The surface covered by the binder, a nanobody, lay across several strands of a DUF2958 domain-containing protein from Mucilaginibacter and took in neighboring loops and parts of helices. It mixed hydrophobic side chains, charged groups and exposed backbone. All structures and binding effects described here were predicted by computation, and none was measured in a laboratory.

The target, possibly one domain of a larger protein: MENKYPKLFTDEQFSKLIENGSDNSFEKDYPPVVKLFMTNTLCTWLISELDPGYPEIAFGLCDLGMGFPEMGSVSIQKLLDAEDFWRCIKRDNFFEGNYPLSVYAYAARRDEAITENETALKNAAKALKL

The starting nanobody: QVQLVESGGGLVQPGGRLRLSCAASGFSFLRYEMQWYRQSPGTERELVAAILSSGWDIDYGDSVKGRFTISRDNAKTTVYLEMNSLKPEDTATYYCSALRNGKQYWGRGTQVTVSS

This is the structural model for those sequences.
């Protein structure tokens, strides 16, 4: 499948996101593959899946900077359509997702924002028995 | 086993209000676009509203925009349709639907009748 969003995903990341999205198991819990953010905002997304039937639709942990980070689906195209001169969607090229998405979600709820703090993530994994 | 169970339909006068609910189970609710469709006899089903789980991606059919509100409670795996300023032309069977990866699941529908 051709990479629909080469600005935001490398070809390897795009393929992994589609592969994760193609798994129809009810209880899947993949690590996030890519971290996106919008410049000059507090908005951050940890993306673990793209819908293989409609790759515009992503699934991940969504933090709009309002204290309520939540897992959910979001349209990549609508994020790009919301860009303006000051606010652009970028990929964090140094992000590595070392825990299942649920662990990031748990830690983010406690911190009221997405965190990459290793202690917070280890505590979250222990609390989820992962 | 995917299940979508609609409720809240009924008979209401023009200008009235109803709230539909759709209880969902058997699939990963957060990954699915949730939708309301409606169909009158002799017509094709039409999209009324759609919502992604992040909450900001909402679409409405032109005929209901400004009068209907879709929402979802992800903790209860439930989708709602708040219908205000109802008109006789809103009379239809309303179906809850879930869409992902080109697959669409349907509820059995709930009847809404707007009549004097």
């Amino acid at each position: 499948m051709e990479n629909k969003y080469p600005k935001l995903f490398t070809d390897e990341q795009f393929s992994k996101l589609i592969e994760n999205g193609s798994d129809n198991s009810f209880e899947k819990d993949y690590p996030p593959v890519v971290k996106l953010f919008m410049t000059n905002t507090l908005c951050t997304w940890l993306i673990s899946e793209l819908d293989p039937g409609y790759p515009e639709i992503a699934f991940g942990l969504c933090d709009l900077g309002m204290g309520f980070p939540e897992m959910g689906s979001v349209s990549i195209q609508k994020l790009l359509d919301a860009e303006d001169f000051w606010r652009c969607i970028k990929r964090d090229n140094f992000f590595e997702g070392n825990y299942p998405l649920s662990v990031y979600a748990y830690a983010a709820r406690r911190d009221e924002a997405i965190t990459e703090n290793e202690t917070a993530l280890k505590n979250a994994a222990k609390a989820l028995k992962l | 086993q995917v299940q979508l169970v609609e409720s809240g339909g009924g008979l209401v006068q023009p200008g009235g209000r109803l709230r539909l609910s759709c209880a969902a189970s058997g699939f990963s609710f957060l990954r699915y676009e949730m939708q309301w469709y409606r169909q009158s006899p002799g017509t094709e089903r039409e999209l009324v509203a759609a919502i992604l789980s992040s909450g900001w991606d909402i679409d409405y059919g032109d005929s209901v925009k400004g009068r209907f509100t879709i929402s979802r409670d992800n903790a209860k795996t439930t989708v709602y349709l708040e219908m205000n300023s109802l008109k006789p032309e809103d009379t239809a069977t309303y179906y809850c639907s879930a869409l992902r990866n080109g697959k669409q699941y349907w509820g059995r529908g709930t009847q809404v009748t707007v009549s004097s």

Residues are numbered sequentially along each chain, not by an antibody scheme. In the starting model, binder L30 in CDR1 rested on target F59 and M71, while binder R31 formed a salt bridge with target E49, close to target K28. CDR2 lay along the strand carrying target S73: binder S53 and S54 hydrogen-bonded to its backbone, binder L52 and W56 made hydrophobic contacts, and binder D57 and D59 both paired with target K78. In CDR3, binder R100 reached target G21 and E49, and binder N101 met the target loop from D51 to G53.

Due to I58G, in CDR2, the predicted interaction was greatly reinforced relative to the starting design. Neither isoleucine nor glycine did more than graze target K78, and the contacts changed elsewhere. Binder S54 settled against target C62 and the backbone of binder D57 gained a hydrogen bond to target K78, while binder L30 lost target F59. Glycine allows backbone shapes that a branched residue resists, so it may have let CDR2 seat itself better. This mutant became the running best.

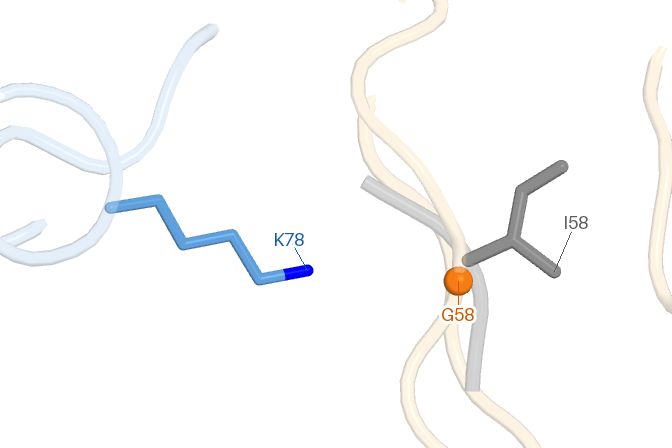
Binder mutation I58G near target K78, with the old side chain in gray, the new one in orange and target residues in blue. Each close-up shows one of several predicted models, with close polar atoms joined by dashes; the description keeps to bonds found in a majority of the models.

The effect of S28D, in CDR1, on predicted binding was about neutral. The serine had only brushed target F26, and the aspartate found no consistent partner, so there was little to lose and nothing evident gained. The running best stayed as it was.

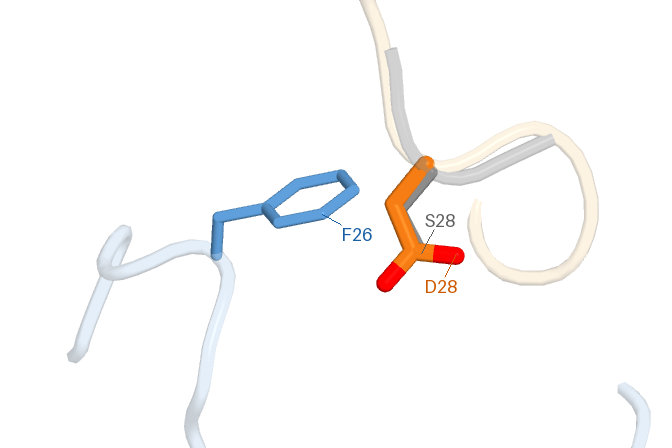
Binder mutation S28D, shown with target F26.

Introduced into CDR3, G102K gave a predicted affinity that was improved. The glycine had hardly reached target G53, whereas the lysine lay against it. A lysine has a long hydrocarbon stem that can cover a surface while its charged tip stays in water, which may have suited this loop. Elsewhere, binder W56 exchanged target L79 for L64, and the backbone hydrogen bond from binder D57 to target K78 disappeared, so that bond was apparently dispensable. G102K was carried forward with I58G.

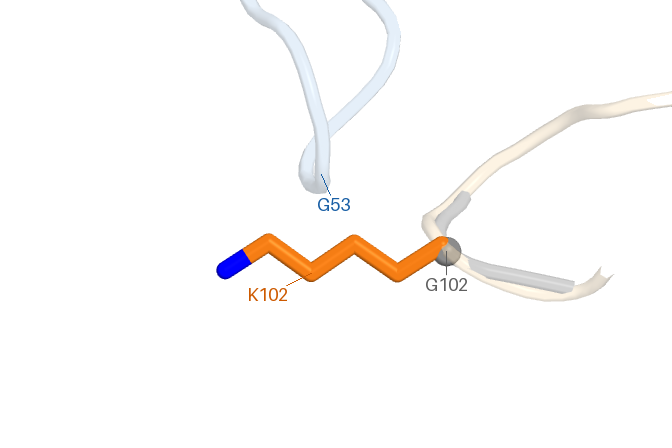
Binder mutation G102K, shown with target G53.

The model suggested that S28D and E33K together, both in CDR1, left affinity for the target higher than before. This time the aspartate sat against target F26, which the serine had only skimmed. The glutamate had lacked a regular contact, and the lysine made just a faint one with target I57. Binder R31 lost its close fit against target E49 but retained the salt bridge. The earlier neutral result for S28D hinted that the charge reversal at binder position 33 mattered, but the background had since changed and E33K was never tried alone. Both mutations joined the running best.

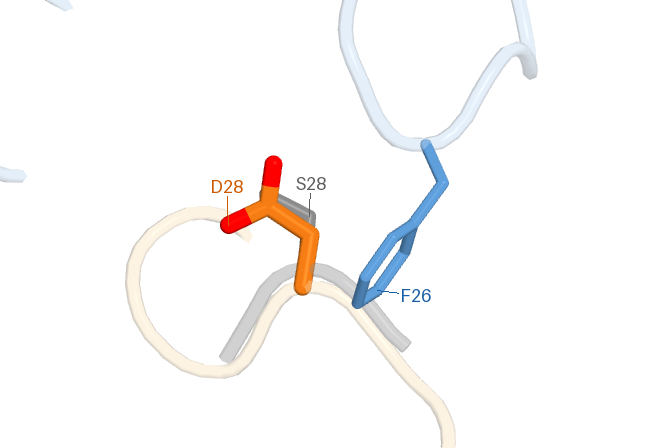
Binder mutation S28D, shown with target F26.

K33W in CDR1, combined with K102M in CDR3, left the predicted hold of the binder on the target looser than that of the running best. The tryptophan pressed against target I57 more fully than the lysine had. The methionine covered target G53 and Y54, just as the lysine at position 102 did by this stage. These contacts did not explain the decline. The mutant gave up two positive charges and added bulk, either of which might have been costly, and neither mutation was kept.

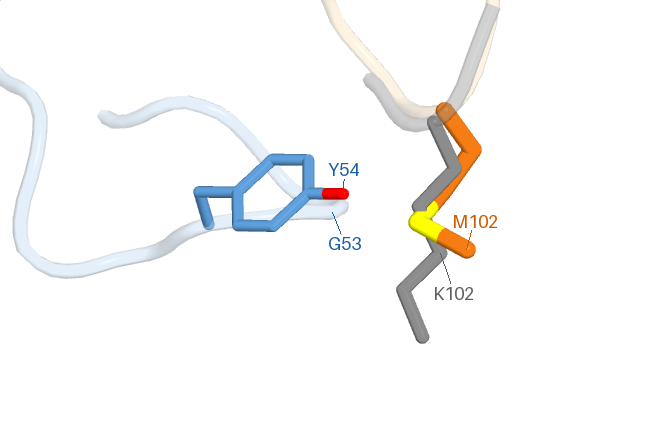
Binder mutation K102M, shown with target G53 and Y54.

Due to L52M, in CDR2, the modelled interaction was severely undermined. The leucine had nestled against target I57, S73, V74 and S75. The methionine retained the first three but lost S75, and an added hydrogen bond from binder S54 to the backbone of target S73 did not compensate. Since both side chains are hydrophobic, shape was the likely issue: compact, branched leucine seemed to fit this patch better than a longer, more flexible chain. The leucine stayed.

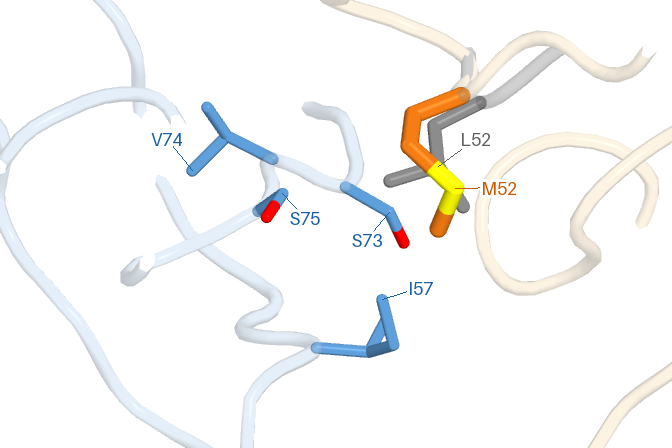
Binder mutation L52M, shown with target I57, S73, V74 and S75.

The effect of D59W, in CDR2, on computed binding was strongly detrimental. The aspartate had formed a salt bridge with target K78, and the tryptophan merely leaned on that residue. An aromatic ring can lie along a lysine, but here it appeared to be a poor substitute for an opposite charge. The mutation was dropped.

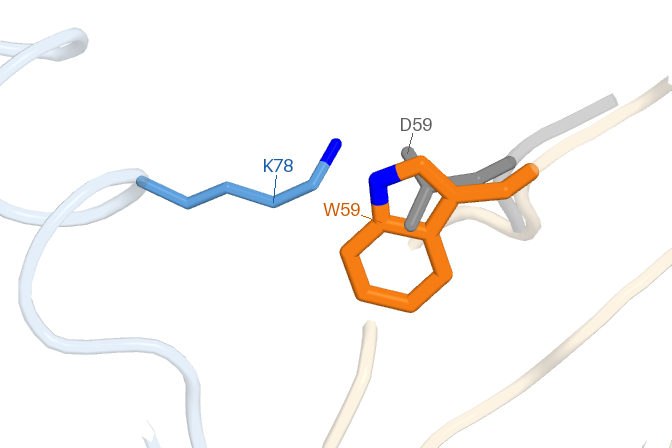
Binder mutation D59W, shown with target K78.

Introduced together, F27R in CDR1 and D57R in CDR2 gave a predicted affinity that was badly compromised. The arginine at position 27 made fuller contact with target F26 than the phenylalanine had. At position 57, however, the salt bridge to target K78 gave way to a glancing contact between like charges. That was a plausible cause, although removing the phenylalanine could also have unsettled CDR1, and the two effects could not be separated. The running best was unchanged.

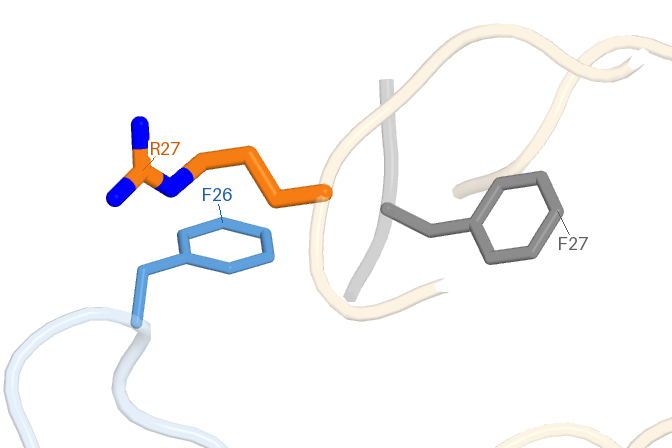
Binder mutation F27R, shown with target F26.

The model suggested that R31K in CDR1, paired with S54N in CDR2, left affinity lower than before. Like the arginine, the lysine bridged to target E49 and touched target F59. It now lay against E49 instead of target K28, though still near the positive charge of the latter. The asparagine preserved the serine's contacts with target C62 and G72 and its backbone hydrogen bond to target S73. With so much retained, the contacts offered no clear reason for the loss, and neither mutation could be singled out. Both were set aside.

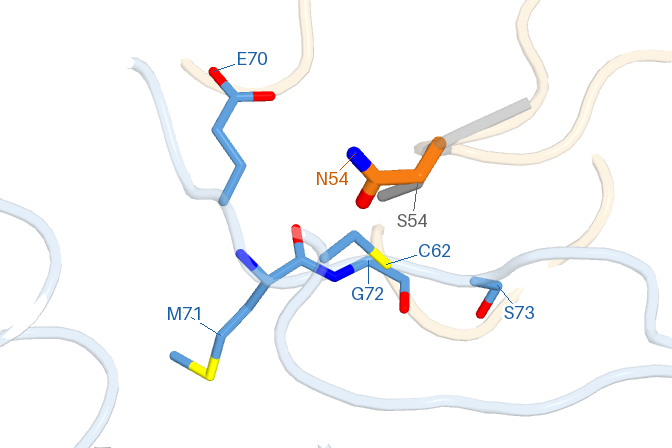
Binder mutation S54N, shown with target C62, E70, M71, G72 and S73.

D57K, in CDR2, left the binder's predicted hold, versus the running best, looser. The salt bridge to target K78 was gone, and the new lysine scarcely met that residue. As a lone mutation, it showed that changing this aspartate was enough to lower the predicted affinity, presumably through lost attraction and perhaps added repulsion. It was not kept.

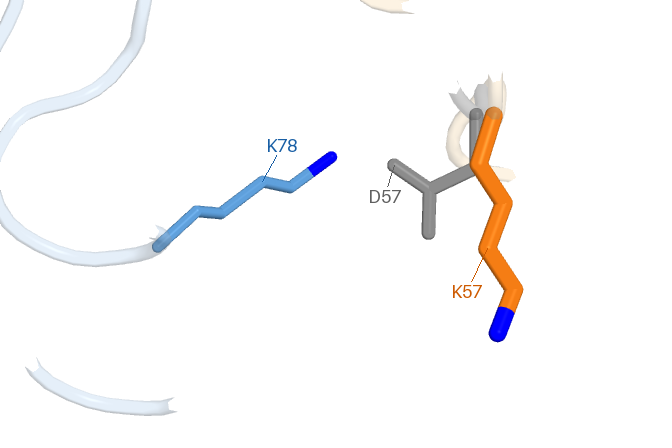
Binder mutation D57K, shown with target K78.

Due to L30V, in CDR1, the predicted interaction was undermined. The backbone hydrogen bond to target S73 survived, but the side chain traded target M71 for F59. Valine is one carbon shorter and branches nearer the backbone, so it probably could not reach the methionine as leucine did. The running best retained L30.

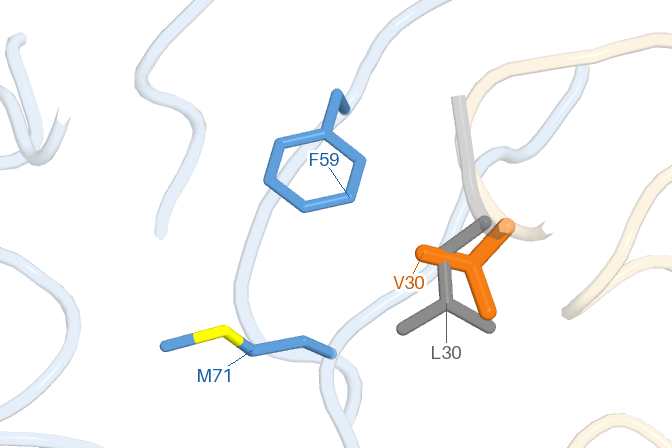
Binder mutation L30V, shown with target F59 and M71.

The effect of R31F, in CDR1, on predicted binding was highly detrimental. The arginine had bridged to target E49 while lying against target K28 and F59. The mutant could not be placed reliably on the target, so its contacts were unknown. Phenylalanine cannot form a salt bridge, and the result suggested that a hydrophobic ring was not enough here, even with an aromatic neighbor on the target. The mutation was discarded.

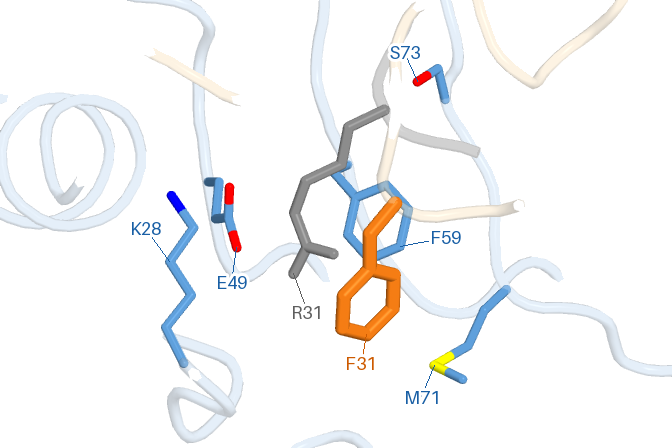
Binder mutation R31F, shown with target K28, E49, F59, M71 and S73.

Introduced into CDR2, G55S gave a predicted affinity that was essentially conserved. Glycine and serine alike made only marginal contact with target S73. The position seemed to tolerate a small side chain without profiting from it, and the running best kept its glycine.

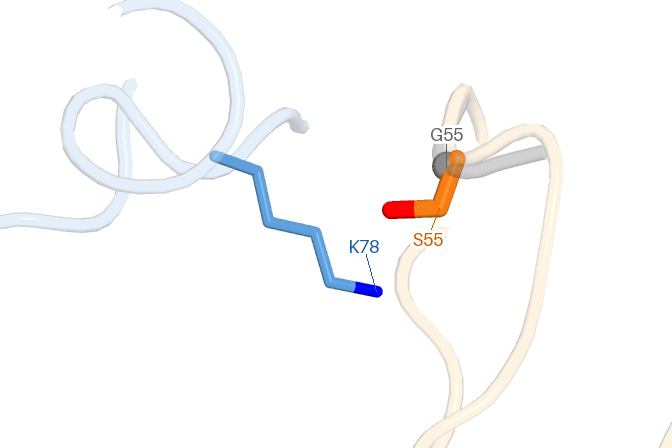
Binder mutation G55S, shown with target K78.

The model suggested that D57S, in CDR2, left affinity for the target lower than before. The serine made only slight contact with target K78, in place of the salt bridge. Binder S54 also slipped away from target C62 and G72, while gaining a hydrogen bond to the backbone of target S73. Because serine is small and neutral, repulsion and bulk could not account for every decline at this position, and the missing negative charge was the likelier common cause. The aspartate stayed.

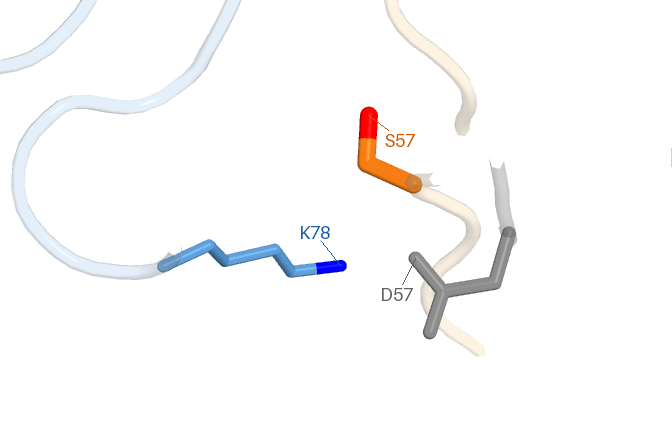
Binder mutation D57S, shown with target K78.

S53D with D57W, both in CDR2, left the predicted hold far looser than that of the running best. The serine had hydrogen-bonded to the backbone of target S73, and the original aspartate had paired with target K78. No trustworthy binding arrangement emerged for the mutant. Tryptophan could not supply the salt bridge, and a carboxylate at position 53 could not donate a hydrogen bond as a hydroxyl does, but the share of each was unknown. Neither was carried forward.

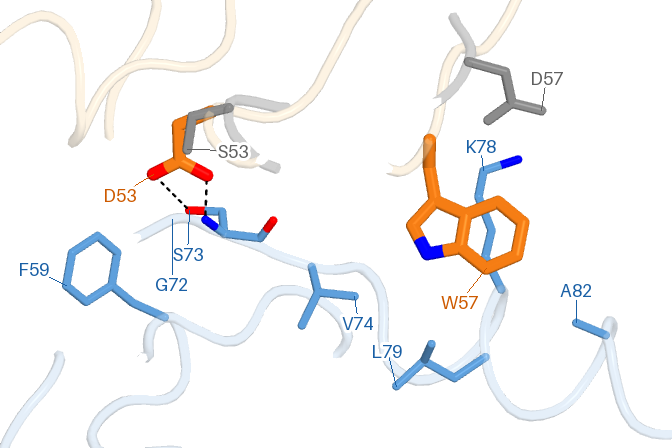
Binder mutations S53D and D57W, shown with target F59, G72, S73, V74, K78, L79 and A82.

Due to D57W in CDR2 together with K102I in CDR3, the computed interaction was greatly undermined. The tryptophan made only a passing contact with target K78, where the aspartate had formed its salt bridge. The isoleucine found no lasting partner, whereas the lysine had covered target G53 and Y54. Two separate parts of the interface thus lost contacts, and either or both could have driven the decline. The mutant was not adopted.

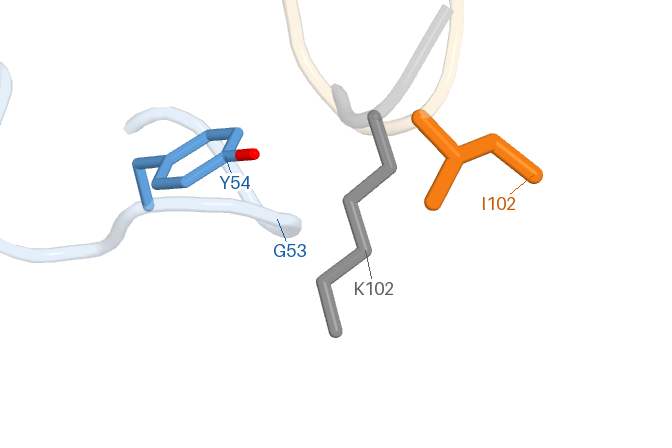
Binder mutation K102I, shown with target G53 and Y54.

The best design overall carried S28D, E33K, I58G and G102K. It was predicted to bind far better than the starting nanobody, and its interface was modelled with confidence.

Its sequence: QVQLVESGGGLVQPGGRLRLSCAASGFDFLRYKMQWYRQSPGTERELVAAILSSGWDGDYGDSVKGRFTISRDNAKTTVYLEMNSLKPEDTATYYCSALRNKKQYWGRGTQVTVSS

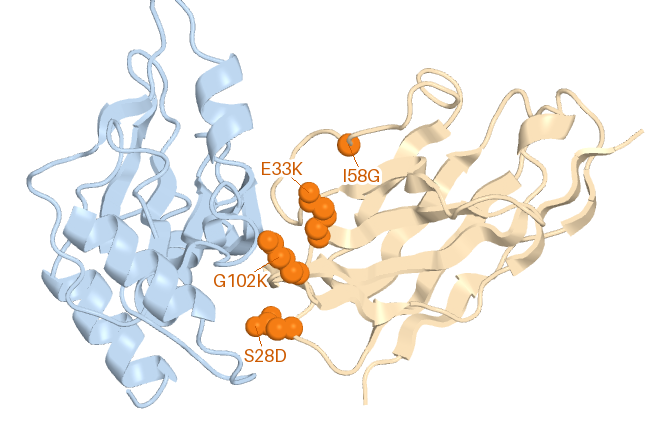
The whole final complex, with the target in pale blue, the binder in pale orange and the side chains that differ from the start as orange spheres.

Taken together, the predictions favored a binder that met target K78 with aspartates at both 57 and 59, and target E49 with a positive side chain at 31, where arginine was the best supported. They favored leucine at binder 52, against target I57 and S73 to S75, and at binder 30, against target M71. The backbone of target S73 was served by hydrogen bonds from binder L30, S53 and S54, although the two serines were only ever changed alongside other mutations. Glycine at binder 58 gave the largest predicted gain, probably through loop shape. In CDR3, lysine at 102 suited target G53 and Y54, next to the untested contacts of binder L99, R100 and N101, and in CDR1, D28 and K33 were favored as a pair. The predictions argued against neutralizing or reversing the charges facing target K78, replacing salt bridges with aromatic rings, and assuming that another hydrophobic side chain could stand in for a well-fitted leucine.